# A nanobody against Replication protein A from Striga asiatica

The surface this nanobody covers consists of an exposed β-strand, a hydrophobic patch beside it on a short helix, and neighbouring strands and loops bearing aromatic and basic side chains. It belongs to the target, the 70 kDa DNA-binding subunit of Replication protein A from Striga asiatica, whose sequence here may represent a single domain. All structures and binding effects are computed, not measured.

Target: MARFFGTLADVNRATQPFLTLRVVCILESNFELQSNNNIQILFHDEHGSRINAIIRSPSVGLYQDVFKLGKVYVIHNYNVEFNNQRINTTGNRWMLVLNSRTKIYSRAMETFHQH

Starting nanobody: QVQLVESGGGSVQAGGSLRLSCAASGTTDDIRKVGWFRQAPGKEREGVAALIPGLGDTYYADSVKGRFTVSLDNAKNTVYLQMNSLKPEDTALYYCAANTAHVVDDNPNGNYDYWGQGTQVTVSA

A model of the two together, with the target as the first chain:
């Protein structure tokens, strides 16, 4: 069983399916006094469930022009962490951590709700 | 570095079949997507099929859907294009291409960073 596609409802530390997600917003942090630059992304799936994702150094450069607002991606081989952000508007206890091993596929010919 | 070598081209009458092969060598673990392109004399190069091994999915141009099938033999690092019900308008130089980028898409006309030399397919009426 090589490929397991799921939704955000399937995500936890034990279960990391291939996810089909749309980019809702992207926030880049650049702290000149610290070496902790990151990229944060808000995604939703086709059911409207939401999740935060974070990209931390040293992976930030790999992702500089990868994600575009409103576009749909298939994502797998990510990590999962507790969402301990002070303000969590997703309602999801988890967040995704994307790194250099994460596989990203663009759905150039489809968007959500085409079917 | 990735090297791609096509083979299996030739001449066939309309309605016939051919199977093209694309043998990959070098850093083949870097390959995220393989595409097949064709270029007829006087026309622009066009993508006809793509395979994304990580998703296990295949994608086709409308002009070849139902007639062409792309497949992968991981043991041989070889991608195939099975071409059935060939038409004279399928006559072209066929290229294999690979994409090693961090992000790949499902479009046969997407971006590719390695290319083969091509193999000629000629379909006679």
């Amino acid at each position: 069983m090589a490929r397991f596609f799921g939704t955000l409802a399937d995500v936890n530390r034990a279960t990391q399916p291939f996810l089909t997600l749309r980019v809702v917003c992207i926030l880049e942090s650049n702290f000149e006094l610290q070496s902790n630059n990151n990229i944060q992304i808000l995604f939703h799936d086709e059911h409207g469930s939401r999740i935060n994702a974070i990209i931390r150094s040293p992976s930030v450069g790999l992702y500089q022009d990868v994600f575009k607002l409103g576009k749909v991606y298939v994502i797998h081989n990510y990590n999962v962490e507790f969402n301990n952000q002070r303000i969590n508007t997703t309602g999801n206890r988890w967040m995704l951590v994307l790194n250099s091993r994460t596989k990203i596929y663009s759905r150039a010919m489809e968007t959500f709700h085409q079917h | 570095q990735v090297q791609l070598v096509e083979s299996g081209g030739g001449s066939v009458q309309a309605g016939g079949s051919l199977r093209l092969s694309c043998a990959a060598s070098g850093t083949t673990d870097d390959i995220r997507k393989v595409g097949w392109f064709r270029q007829a004399p006087g026309k622009e190069r066009e993508g006809v099929a793509a395979l994304i091994p990580g998703l296990g999915d295949t994608y086709y141009a409308d002009s070849v859907k139902g007639r062409f099938t792309v497949s992968l033999d991981n043991a041989k690092n070889t991608v195939y294009l099975q071409m059935n019900s060939l038409k004279p308008e399928d006559t072209a130089l066929y290229y294999c291409a690979a994409n090693t980028a961090h992000v790949v898409d499902d479009n046969p006309n997407g971006n590719y960073d390695y290319w083969g030399q091509g193999t000629q397919v000629t379909v006679s009426a």

Residues are numbered sequentially along each chain, without an antibody numbering scheme. The binder's CDR3 runs beside target residues I104 to A108, CDR2 lies against target F18, V74 and Y105, and CDR1 reaches the target strand through R32. Every swap is in the binder. Each mutant is built on and compared with the reference, the best design so far, initially the starting nanobody.

1. This mutant combines P53L, L55F, G56W and D106N. Binder P53 hydrogen-bonds through its backbone to target R3, which G56 grazes; L55 rests on target F18, V74 and Y105; and D106 forms a salt bridge with target R107. With these swaps, binding would probably be severely compromised. No reliable pose emerges, so added CDR2 bulk and the lost charge remain inseparable suspects.

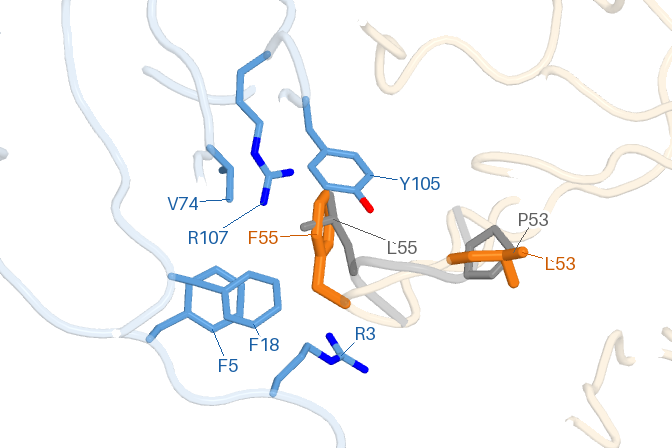
L55F and P53L near target R3, F18, V74 and Y105, with old side chains gray, new ones orange and target residues blue. Throughout, dashed lines are the polar contacts of just the one model drawn; the description keeps to bonds found in a majority of the models.

2. P53F and D106T replace the proline bonded to target R3 and the aspartate that pairs with target R107 and bonds to the A108 backbone. Assuming the binder acquires both, the complex is predicted to be far less stable. F53 and T106 bond instead to target Y105 and the S106 backbone, respectively. Neutral threonine cannot keep the salt bridge, a plausible cost that new contacts with target F112 and H113 apparently fail to repay.

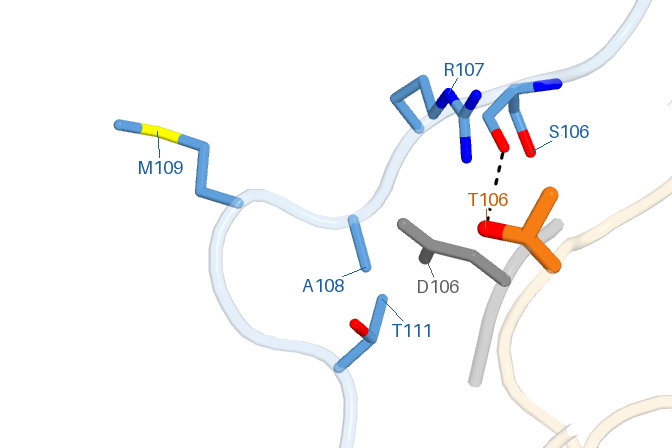
D106T beside target S106, R107 and A108.

3. Next come G54L, L55I, V103T and N107Q. Binder G54 bonds to target R3, L55 sits on the F18 patch, V103 touches target V66 and I104, and N107 has no lasting partner. For this mutant, predicted affinity declines steeply. The binder cannot be placed with confidence, though a hydroxyl at position 103 may be a poor match for its hydrophobic neighbours.

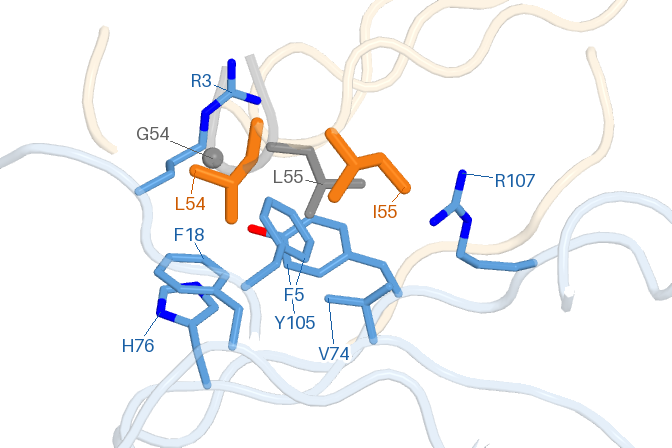
L55I and G54L near target R3, F18, V74 and Y105.

4. P53E and N107Y alter the proline at target R3 and the unpartnered asparagine. This binder is a weaker predicted hit than the reference. E53 gains a salt bridge with target K103 and a backbone bond to target Y105, while Y107 only brushes target A108. Losing proline's restraint on the loop may cost more than an exposed ion pair returns.

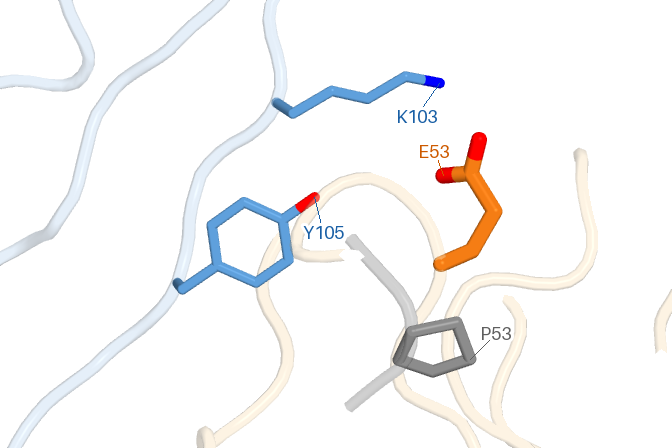
P53E with target K103 and Y105.

5. I52L changes a side chain lying on target Y105, and N107D charges a position with no regular contact. The mutant's engagement with the target is predicted to intensify, and it becomes the reference. L52 still lies on Y105, D107 grazes target A108, and binder V104 adds a backbone bond to target I104. Mutants 2 and 4 also make that bond, so the contacts alone do not explain the gain.

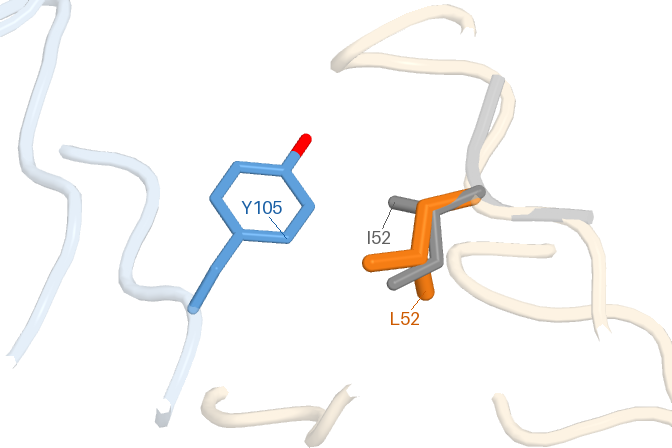
I52L against target Y105.

6. G54F replaces the glycine bonded to target R3, and V104T the valine that pairs backbones with target I104 and S106 and leans on Y105. If both were made, binding would probably be badly compromised. T104 preserves valine's contacts, but F54 only skims target F18, H76 and Y105, and binder R32 and L55 lose hydrogen bonds. The ring may find no proper seat in this setting.

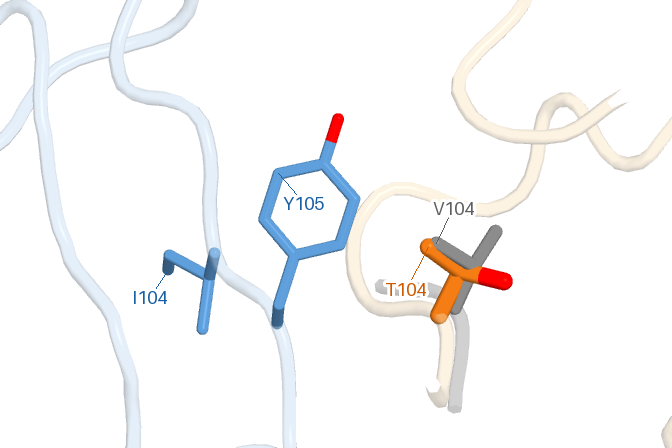
V104T alongside target I104 and Y105.

7. R32S and D57N are paired. Binder R32 lies on target K103 and bonds to the I104 backbone, while D57 forms another salt bridge with target R107. With both swaps, the complex is expected to be much less stable. S32 still touches K103, but the hydrogen bond and salt bridge vanish, the pose shifts, and binder L52 leaves target Y105. Weakening two attachment points together probably lets the binder slide.

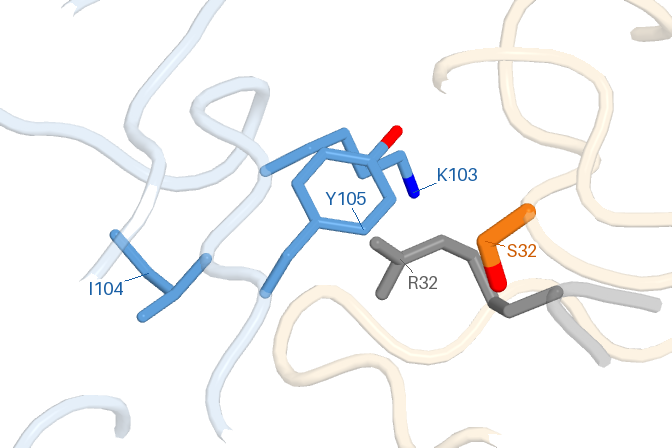
R32S near target K103, I104 and Y105.

8. R32S now accompanies V104P, so both swaps affect residues bonded to target I104. Computed affinity declines sharply. S32 makes no lasting contact, and P104 keeps the contacts with target Y105 and S106 but loses the bond to I104. Proline has no amide hydrogen to donate, which likely interrupts the strand pairing.

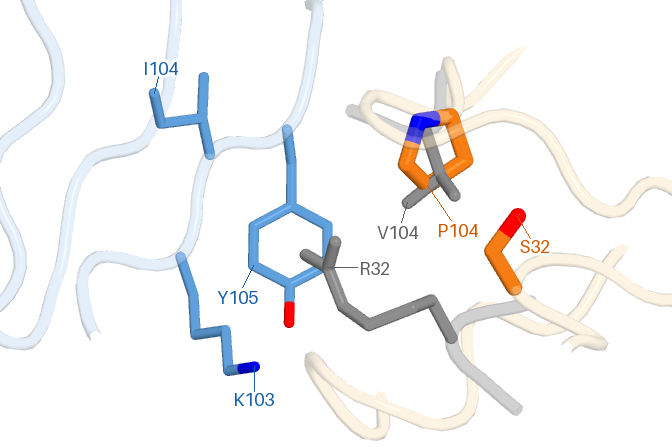
V104P and R32S along target K103, I104 and Y105.

9. This mutant carries D57W, V103I, V104L and D107I. Binder D57 pairs with target R107, V103 touches target V66 and I104, V104 follows the target strand, and D107 skims target A108. The result is a far weaker predicted hit, with no trustworthy pose. A lost salt bridge and crowding along the strand are both possible causes.

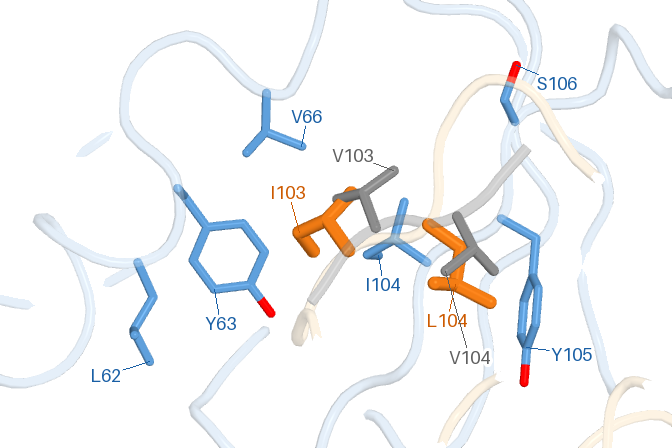
V104L and V103I near target V66, I104 and Y105.

10. H102I and V103I change the binder residues covering target L62, Y63, V66 and I104. Predicted engagement fades. I102 moves onto target Y63, V66 and S100, and I103 reaches further, to target F67 and Y73. Meanwhile binder R32 changes partners and CDR2 loses backbone bonds to target R3, suggesting that extra hydrophobic contact here disturbs the fit elsewhere.

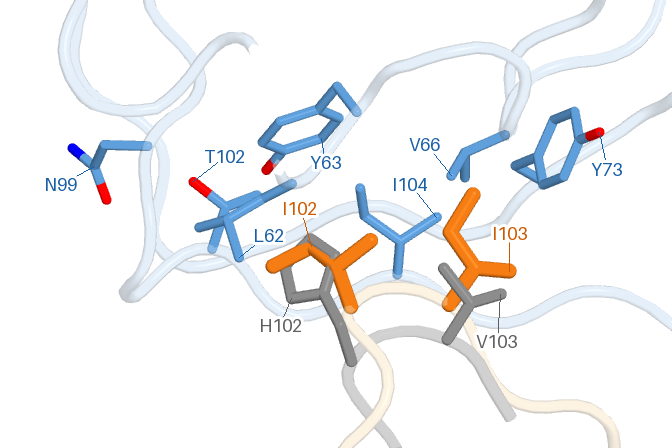
H102I and V103I among target L62, Y63, V66, Y73 and I104.

11. P53Y, G54P, L55G and D106S come together. Binder residues 53 to 55 bond to target R3, L55 covers target F5, F18 and Y105, and D106 pairs with target R107. Were these swaps made, binding would probably suffer greatly. No dependable pose is found, perhaps because the mutant reshapes CDR2 while discarding a hydrophobic anchor and a charge.

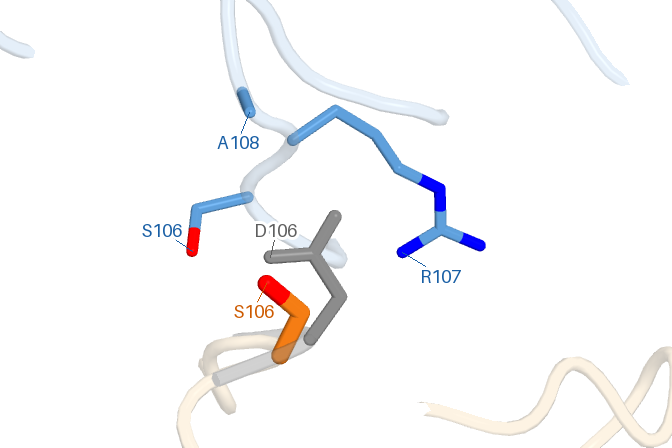
D106S beside target S106, R107 and A108.

12. D57N and Y59D alter two binder residues holding target R107, by a salt bridge and a hydrogen bond respectively. Assuming both swaps, the modelled complex is less stable. Neither new residue keeps a contact, and binder D106 loosens its hold on target R107 and A108. Net charge is unchanged, so the acid's placement seems to matter.

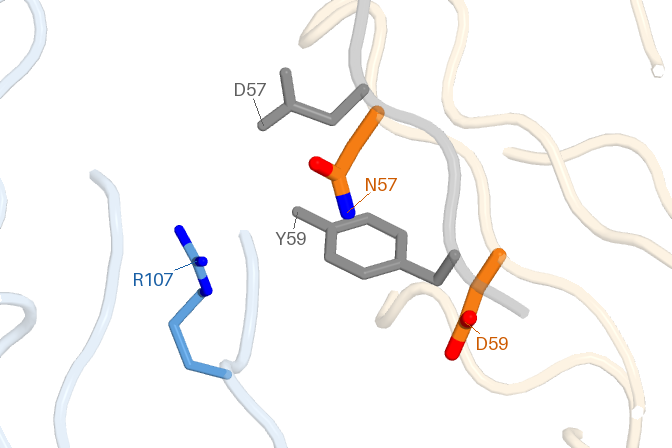
D57N and Y59D near target R107.

13. D57E and Y59V change the same two partners of target R107. Predicted affinity improves, and this mutant becomes the reference. E57 keeps the salt bridge, while V59 has no regular contact. The tyrosine's hydrogen bond thus appears dispensable, and the longer acid may meet the arginine more comfortably, although neither swap is tested alone.

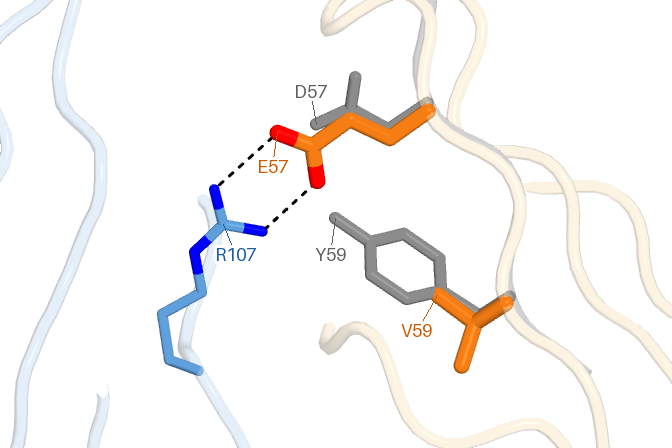
D57E and Y59V near target R107.

14. L52Y and L55Y replace the leucines on target Y105, the second of which also covers target F5, F18 and V74. This binder is a much weaker hit in the prediction, and its pose is uncertain. Two rigid phenol rings may be too large for spaces that leucine fills.

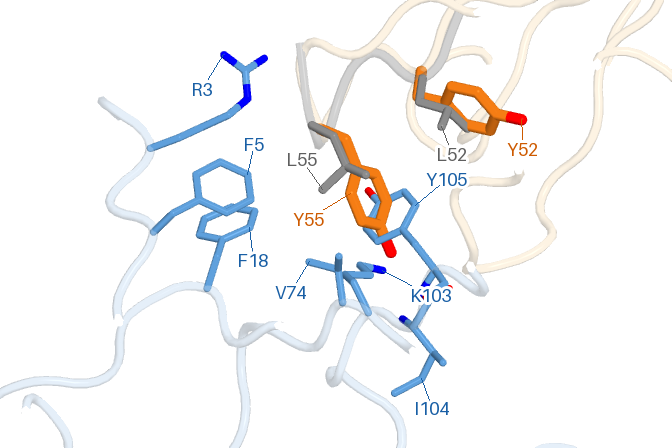
L55Y and L52Y laid onto the earlier design's pose, near target F5, F18, V74 and Y105.

15. R32I, G54F, G56R and V104T are combined. Binder R32 bonds to target I104 and lies on Y105 and the like-charged K103; both glycines graze target R3; and V104 pairs with the target strand. Engagement likely intensifies in the model, making this the reference. I32 rests on target K103 and Y105, F54 on H76, and R56 on F4. T104 adds a bond to target S106 and binder H102 bonds to the backbones of target L62 and I104, although some contacts, including bonds to target R3 and A108, disappear. Isoleucine plausibly relieves repulsion while keeping packing surface that serine lacks. G54F and V104T also occur in mutant 6, so their effect evidently depends on context, and no single swap earns the credit.

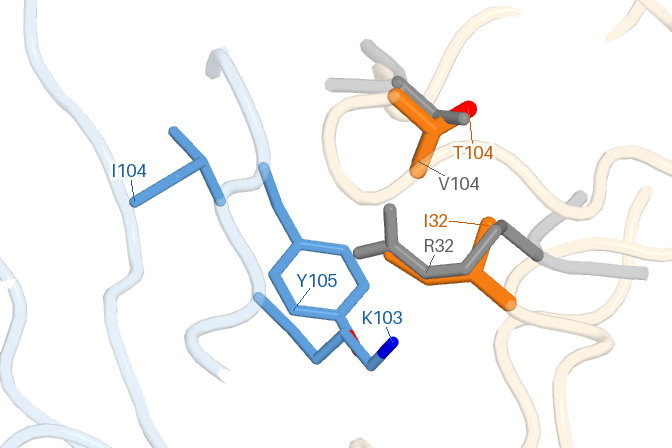
V104T and R32I along target K103, I104 and Y105.

16. H102W replaces the histidine that touches target L62 and Y63 and bonds to the L62 and I104 backbones, while D106E lengthens an acid paired with target R107. If both were made, binding would probably be heavily compromised. E106 keeps the salt bridge and W102 spreads onto target V66 and I104, but the bond to L62 is gone. Histidine's size and polarity may suit this site better, though the longer acid could also contribute.

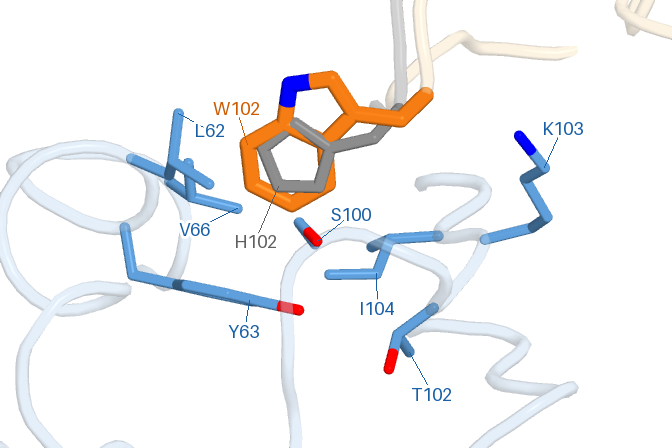
H102W among target L62, Y63, V66 and I104.

17. H102Q and V103Y change that histidine and the valine on target V66 and I104. With both, the complex is predicted to be less stable. Q102 trades target L62 for hydrogen bonds to Y63, N99 and T102, and Y103 extends to target Y73 and S106. Binder L55 leaves target V74 and T104 loses a bond to S106, so local gains again seem to unsettle other contacts.

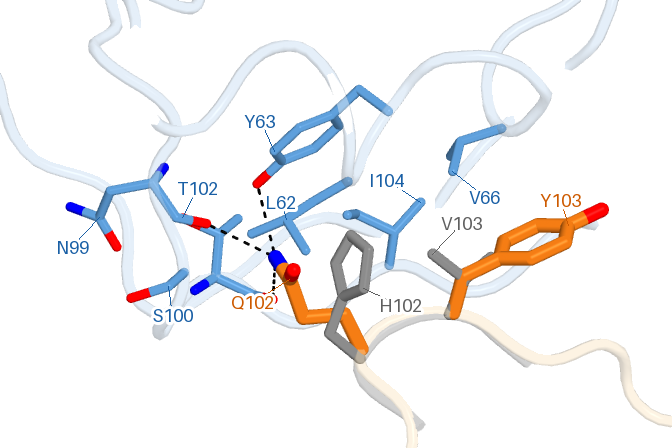
H102Q and V103Y among target L62, Y63, V66, N99, T102 and I104.

The best design overall is mutant 15, which carries R32I, I52L, G54F, G56R, D57E, Y59V, V104T and N107D. Its interface is modelled with confidence, and its predicted binding is far better than that of the starting nanobody.

Final nanobody: QVQLVESGGGSVQAGGSLRLSCAASGTTDDIIKVGWFRQAPGKEREGVAALLPFLRETVYADSVKGRFTVSLDNAKNTVYLQMNSLKPEDTALYYCAANTAHVTDDDPNGNYDYWGQGTQVTVSA

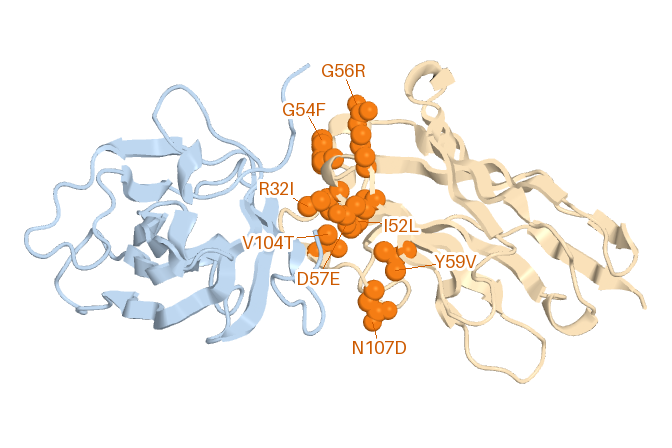
The final complex, with the target pale blue, the binder pale orange and side chains that differ from the start as orange spheres.

The predictions favor a binder that pairs its CDR3 backbone with target I104 and S106, using threonine or valine at position 104. Beside this, histidine at 102 and a compact valine at 103 suit the patch formed by target L62, Y63 and V66. Target Y105 and its neighbours are best covered by aliphatic side chains, isoleucine at binder position 32 and leucines at 52 and 55, with binder F54 and R56 reaching target H76 and F4 in that setting. Target R107 calls for two acids, glutamate at binder position 57 and aspartate at 106.

Although every swap is judged in combination, the predictions disfavor neutralizing either acid, replacing P53, or putting serine at 32, proline at 104, aromatic rings at 52 or 55, or larger side chains at 103. They appear to reward contacts that preserve the fit of all three loops over extra contacts at any one site.